# A nanobody against a Nitrospirota nucleotidyltransferase domain

The target was a nucleotidyltransferase domain-containing protein from a Nitrospirota bacterium, possibly a single domain of it. The site combined a partly acidic helical surface with a hydrophobic patch extending onto neighbouring strands.

Target sequence: MMIEVFSLATIRERFGTGTPRRQFLYERLHAVVTRLYETGKVRHIYLFGSFSTEAPMPNDVDLFVVMAADFRTTGLPDELLAVFIHDTCRIRYNADVFWVTESIGAEHIADALTVFSRDRQFRTQPIVEVIP

Starting nanobody: QVQLVESGGGLVQSGDSLRLSCTASGRTRFVLKMGWYRQAPGKRRELVADIFRSGKTNYADSVKGRFTISRDNTKDTVYLQMNSLKPEDTAVYYCNAWDLRRQGNYWGKGTQVTVSS

Co-folded model of the target and the binder:
Amino acid sequence: MMIEVFSLATIRERFGTGTPRRQFLYERLHAVVTRLYETGKVRHIYLFGSFSTEAPMPNDVDLFVVMAADFRTTGLPDELLAVFIHDTCRIRYNADVFWVTESIGAEHIADALTVFSRDRQFRTQPIVEVIP
Amino acid sequence: QVQLVESGGGLVQSGDSLRLSCTASGRTRFVLKMGWYRQAPGKRRELVADIFRSGKTNYADSVKGRFTISRDNTKDTVYLQMNSLKPEDTAVYYCNAWDLRRQGNYWGKGTQVTVSS
């Protein structure tokens, strides 16, 4: 599977303009990505779901995040920790963050990317990797 | 939420074969790895075999060459073919599913396998 890499600026230009909803969701994405990078442990951030498509009314931002194998949530400040607790992240950032560490192994990560490459109707949907 | 239902346990003699199955139901889209653990009386629960959605497998050394795990992703079902059974295979066998959303495991209620000499 070949996954294109977009900067946050490119994501803003392609997905985060045109409507107030998309502008709002880009702001949420930017906040989450910023928090993730503050950990110093990000390996990959993948954006998928309706926000990264032409869908007319995306509700949220969908991310799959791979953290370093030694990453732990123990001791994180509350603002950073919130990103890693699925329901809290949804409430605070309108973002569905699925995350793992590299320690789960390449096979799990590949399986997850395959799942995220399909929508609920099993149609192929894009995945992009996000960098600052 | 994911529910796991095992079937296929029973009482058999040494050298016999037995096939276990486990079907996952509920929100199974994010179930990535499925597998089998077992627990004999007085022992810790141990991995027997697991399998990724891709079909890649892992086996405990004690069952390699005798047991085969397989998976049907269209049915959310995992199978364990157990050949050349030995009395030391006697245990409760638990289906396990690792779920990405939970970042953790769901467990079945278990099915008894008893191998008499």

All structures and binding effects described here were computed, not measured. Numbering is sequential along each chain, with no antibody scheme. Each round made swaps in the best design so far, and swapped positions always refer to the binder.

## The helical surface and hydrophobic patch

Round 1 swapped F to Y at position 52, which lay against target E107, H108 and D111, and L to W at position 100, against target F64, F98 and F116. Predicted binding was greatly reduced. No reliable pose emerged, perhaps because tryptophan was too bulky for the patch.

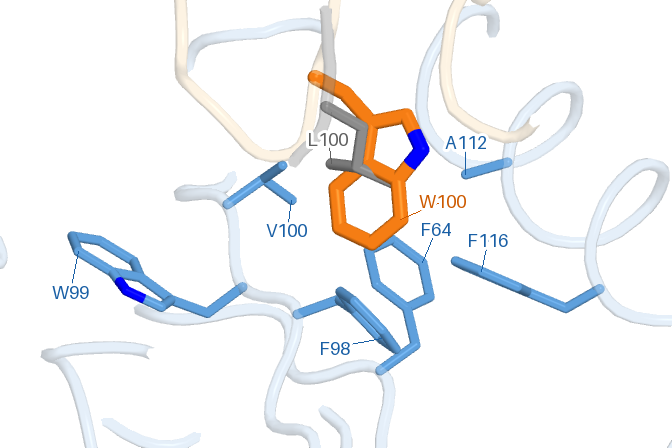
L to W at position 100 near target F64, F98 and F116, with the old side chain gray, the new orange and target residues blue. The close-ups each come from a single predicted structure, whose polar contacts are dashed; the text follows the consensus of the predictions, so the two can differ.

Round 2 changed K to L at position 33, next to target H108, and K to V at position 56, salt-bridged to target E107. The variant underperformed in silico and had no dependable pose. Losing the charge pair may have contributed.

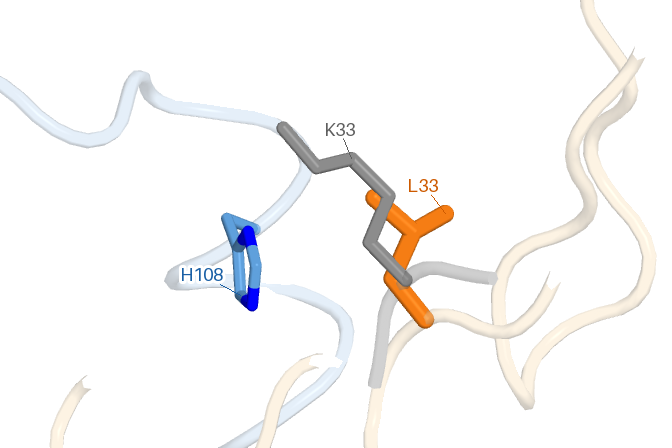
K to L at position 33, beside target H108.

Round 3 paired F to R at position 30, which contacted target F98, V115 and F116, with R to S at position 101, which also touched target F98. The design was predicted to bind far more weakly. Its placement was uncertain, plausibly because arginine brought charge into hydrophobic surroundings.

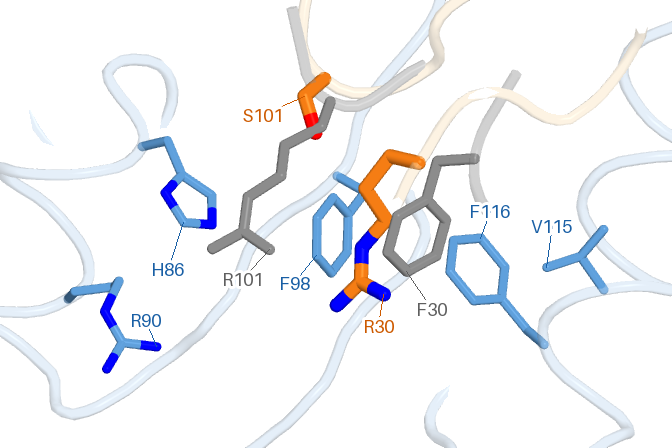
F to R at position 30 and R to S at position 101, with target F98, V115 and F116.

## CDR2 and its neighbouring loops

Round 4 swapped R to Y at position 53 and S to E at position 54, both linked to target D111 by backbone hydrogen bonds. Predicted binding improved greatly, and both swaps were carried forward. The bonds persisted, while Y53 gained contacts with target T114 and V115, and E54 with T114. The added packing probably outweighed repulsion between E54 and target D111.

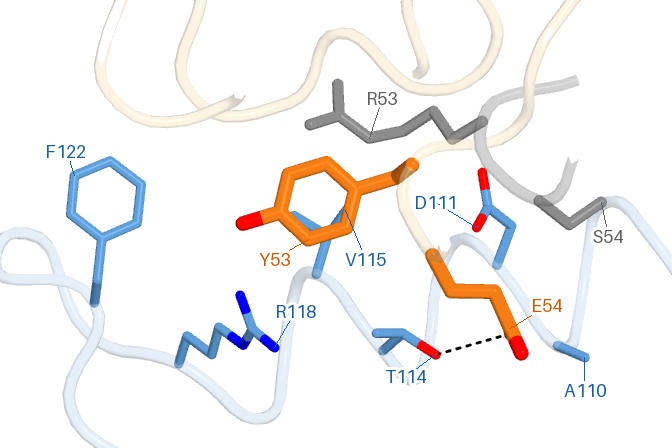
R to Y at position 53 and S to E at position 54, with target D111, T114 and V115.

Round 5 reverted E to S at position 54, beside target D111 and T114. It added K to P at position 33, which grazed target H108 and D111, and G to P at position 104, which had no lasting contact. Predicted binding was reduced. P33 met target H108 and S54 gained a hydrogen bond to target D111, but lost packing against target T114 or a stiffened CDR3 may have cost more.

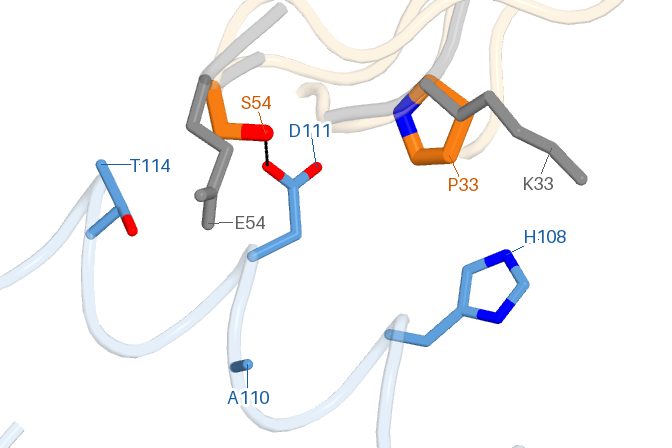
E to S at position 54 and K to P at position 33, with target H108, D111 and T114.

Round 6 changed K to M at position 56, the partner of target E107, and L to N at position 100, then nestled among target F64, V100, A112 and F116. The variant underperformed badly in silico. The pose changed, with M56 against target H86, F98 and W99 and N100 disengaged, suggesting that the original anchoring had been lost.

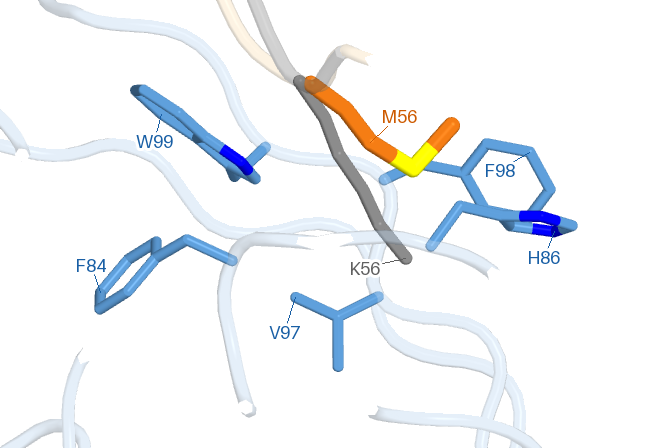
K to M at position 56 near target H86, F98 and W99, with the old binder overlaid on the new pose.

Round 7 swapped R to A at position 29, beside target R120; F to R at position 52, on target E107, H108 and D111; and R to S at position 101, on target H86 and F98. Predicted binding fell sharply. R52 formed salt bridges with target E107 and D111, but these apparently could not offset the lost backbone bonds at binder positions 53 and 54 and lost contacts at 29 and 101.

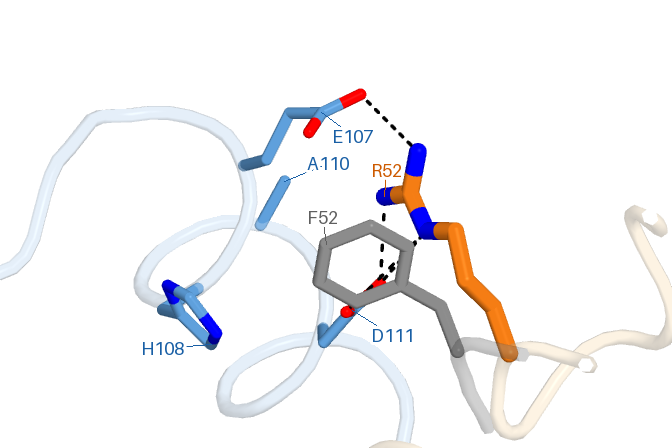
F to R at position 52, with target E107, H108 and D111.

Round 8 combined F to Y at position 52, on the helical surface; Y to K at position 53, against target T114 and V115; and L to F at position 100, in the hydrophobic patch. Much weaker binding was predicted, without a trustworthy pose. Lost aromatic packing at 53 and crowding at 100 were plausible causes.

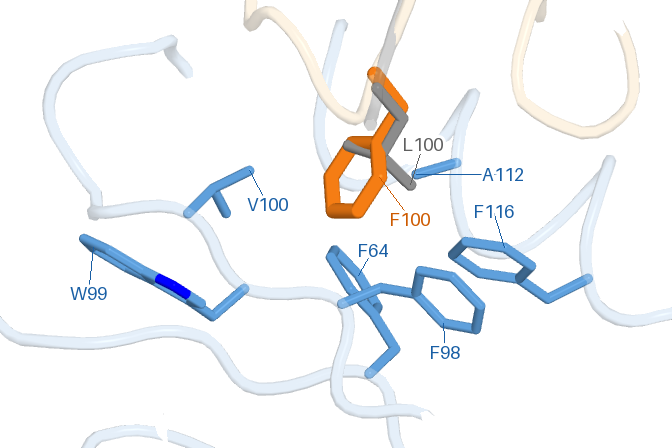
L to F at position 100, with target F64, V100, A112 and F116.

Round 9 changed F to S at position 30, on the hydrophobic patch, along with F to S at position 52 and E to Y at position 54, both beside target D111. Predicted binding was greatly reduced. No clear pose formed, probably because small serines could not replace the aromatic rings.

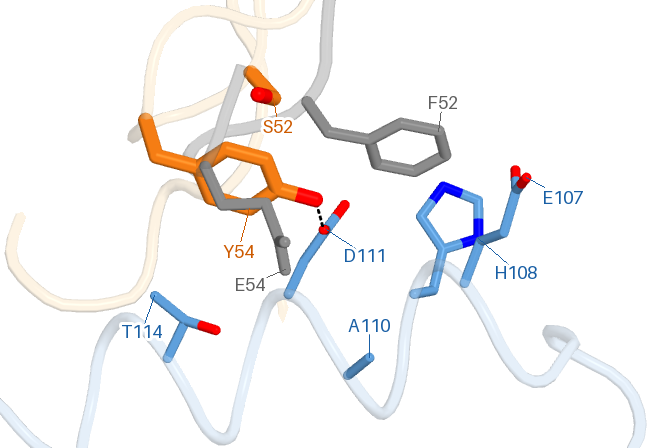
E to Y at position 54 and F to S at position 52, with target E107, H108, D111 and T114.

Round 10 swapped R to H at position 29, against target R120, and L to I at position 100, against target F64, V100, A112 and F116. The design underperformed in silico. H29 made only glancing contacts and I100 no longer reached target A112, suggesting that shape might matter alongside hydrophobicity.

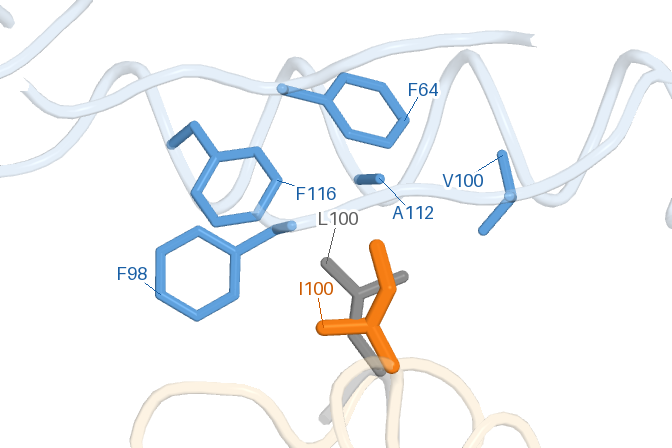
L to I at position 100, with target F64, V100, A112 and F116.

## Around target E107 and D111

Round 11 changed E to A at position 54, near target D111 and T114, and K to I at position 56, paired with target E107. The variant was predicted to bind more weakly. A54 kept the backbone bond and I56 rested on target E107, H108 and D111, likely a poor substitute for the salt bridge.

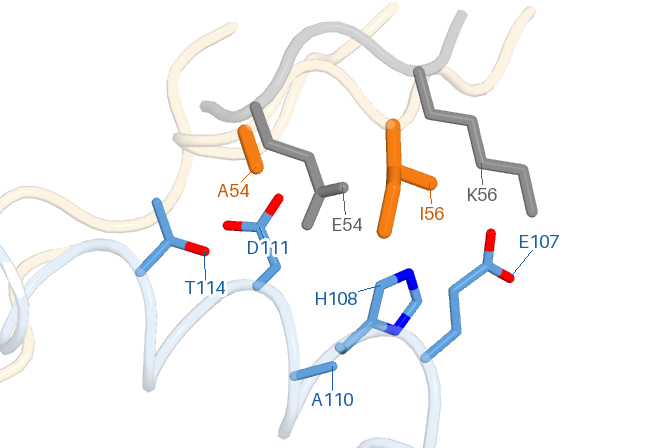
E to A at position 54 and K to I at position 56, with target E107, D111 and T114.

Round 12 swapped K to Y at position 33, which brushed target H108 and D111; F to S at position 52, on target E107, H108 and D111; and Y to K at position 53, on target T114 and V115. Predicted binding dropped steeply. The complex could not be modelled reliably, perhaps because both CDR2 rings were gone.

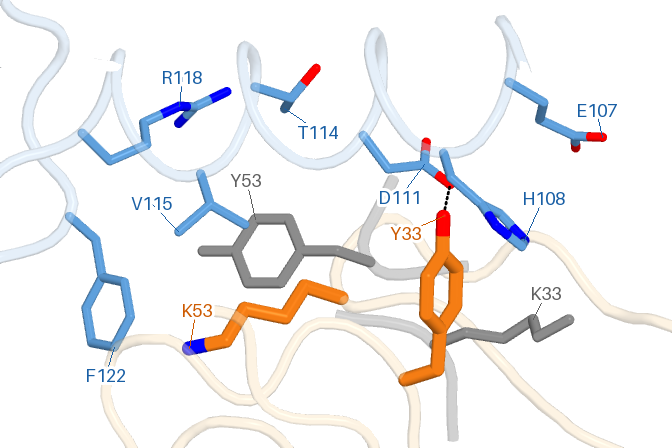
Y to K at position 53 and K to Y at position 33, with target H108, T114 and V115.

Round 13 paired F to Y at position 52, against target E107, H108 and D111, with E to A at position 54, close to target D111 and T114. It outperformed the best design so far in silico, and both swaps were kept. Y52 added a hydrogen bond to target E107, while A54 retained its contacts without a negative charge beside target D111. Either could have helped, and their earlier setbacks probably reflected the accompanying swaps.

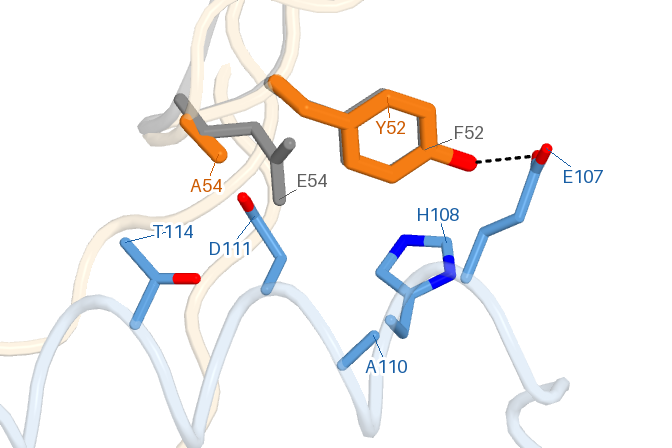
F to Y at position 52 and E to A at position 54, with target E107, D111 and T114.

Round 14 changed Y to W at position 52, hydrogen-bonded to target E107, plus Y to W at position 53 and A to E at position 54, both bonded to target D111. Predicted binding was much reduced. W53 reached target F122, but all those hydrogen bonds disappeared, suggesting that the larger rings displaced the loop.

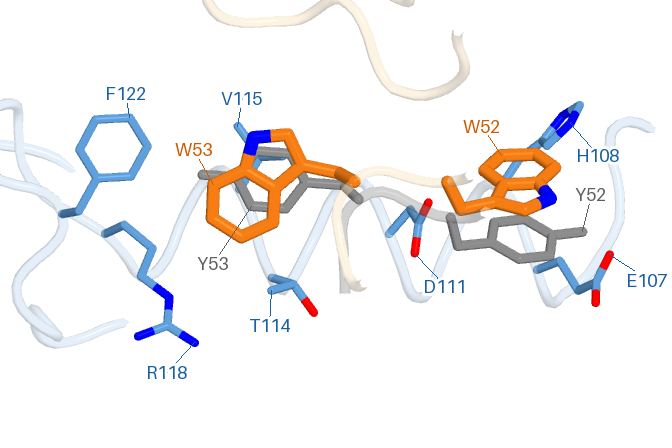
Y to W at positions 52 and 53, with target E107, D111 and F122.

Round 15 swapped R to Q at position 29, which skimmed target V115 and R118, and Y to L at position 52, on target E107, H108 and D111. Predicted binding was essentially unchanged, and neither swap was kept. L52 still lay against target E107 and D111, and a new hydrogen bond from binder R101 to target H86 may have offset the one tyrosine had made.

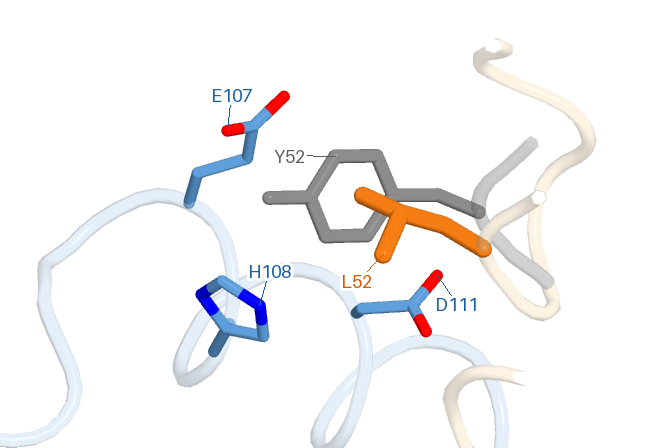
Y to L at position 52, with target E107, H108 and D111.

## Around target F98 and F116

Round 16 changed L to Q at position 100, in the hydrophobic patch, and R to H at position 101, lightly touching target F98. The variant underperformed severely in silico. It lacked a convincing pose, probably because a polar amide suited the patch poorly.

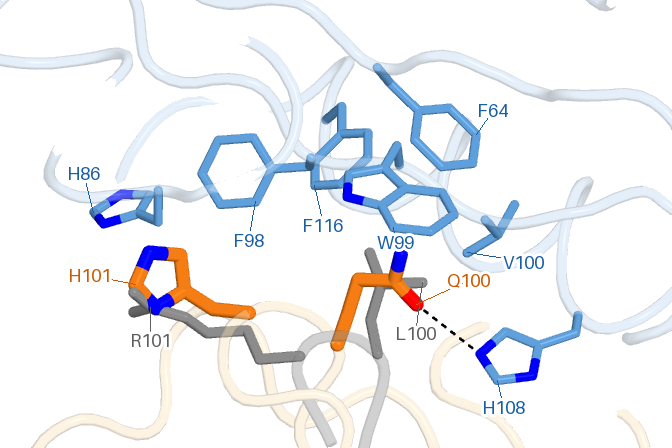
L to Q at position 100 and R to H at position 101, with target F64, F98 and F116.

Round 17 paired F to I at position 30, on target F98 and F116, with Y to L at position 53, on target T114 and V115. Binding was predicted to be far weaker. No reliable pose was available to explain why.

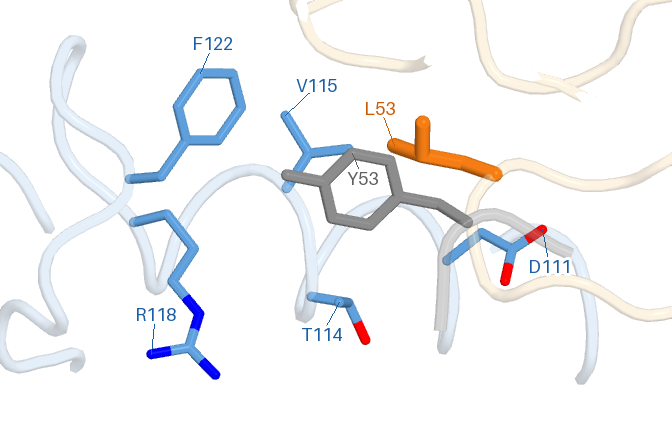
Y to L at position 53, with target D111, T114 and V115.

Round 18 combined F to I at position 30, on target F98 and F116; K to P at position 33, grazing target H108 and D111; and N to D at position 105, without stable target contact. The design was predicted to bind more tightly, and all three swaps were kept. I30 preserved both contacts, binder P33 and L32 settled against target H108, and binder R101 hydrogen-bonded to target H86, while D105 stayed unengaged. Proline may have shaped CDR1 favorably, though no swap was isolated. Tolerance of I30 pointed to L53 as the likelier problem in round 17.

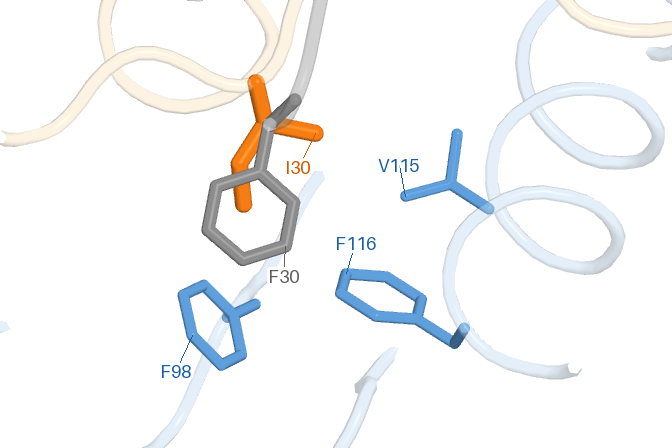
F to I at position 30, with target F98, V115 and F116.

## The whole interface

The best design overall came from round 18 and far outperformed the start in silico. It carried I30, P33, Y52, Y53, A54 and D105, and its interface was modelled with confidence.

Final nanobody: QVQLVESGGGLVQSGDSLRLSCTASGRTRIVLPMGWYRQAPGKRRELVADIYYAGKTNYADSVKGRFTISRDNTKDTVYLQMNSLKPEDTAVYYCNAWDLRRQGDYWGKGTQVTVSS

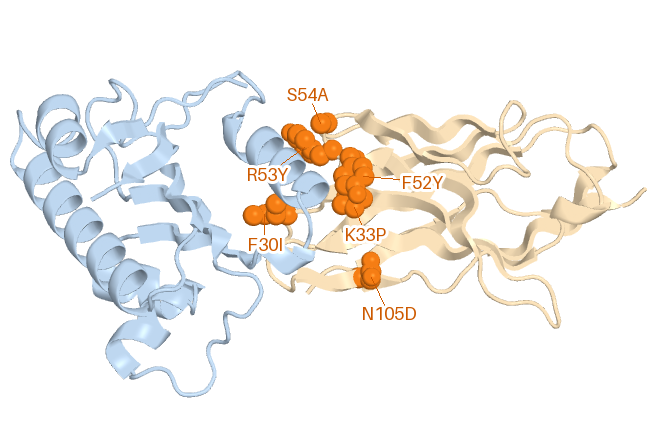
The final complex, with the target pale blue, the binder pale orange and side chains that differ from the start as orange spheres.

On the helical surface, the predictions favored tyrosine at binder position 53 over target T114 and V115, tyrosine at 52 (with leucine apparently tolerated), and lysine at 56 opposite target E107. Small, neutral alanine suited position 54, and every improved design kept the backbone bonds from 53 and 54 to target D111. On the hydrophobic patch, they favored leucine at binder position 100 and isoleucine or phenylalanine at 30, with R101 alongside target H86 and F98.

Because swaps came in groups, the cautions remained inferences. The predictions disfavored polar, larger or differently branched residues at binder position 100, polar or charged ones at 30, serine or arginine at 52, lysine or leucine at 53, paired tryptophans at 52 and 53, and loss of the positive charge at 56.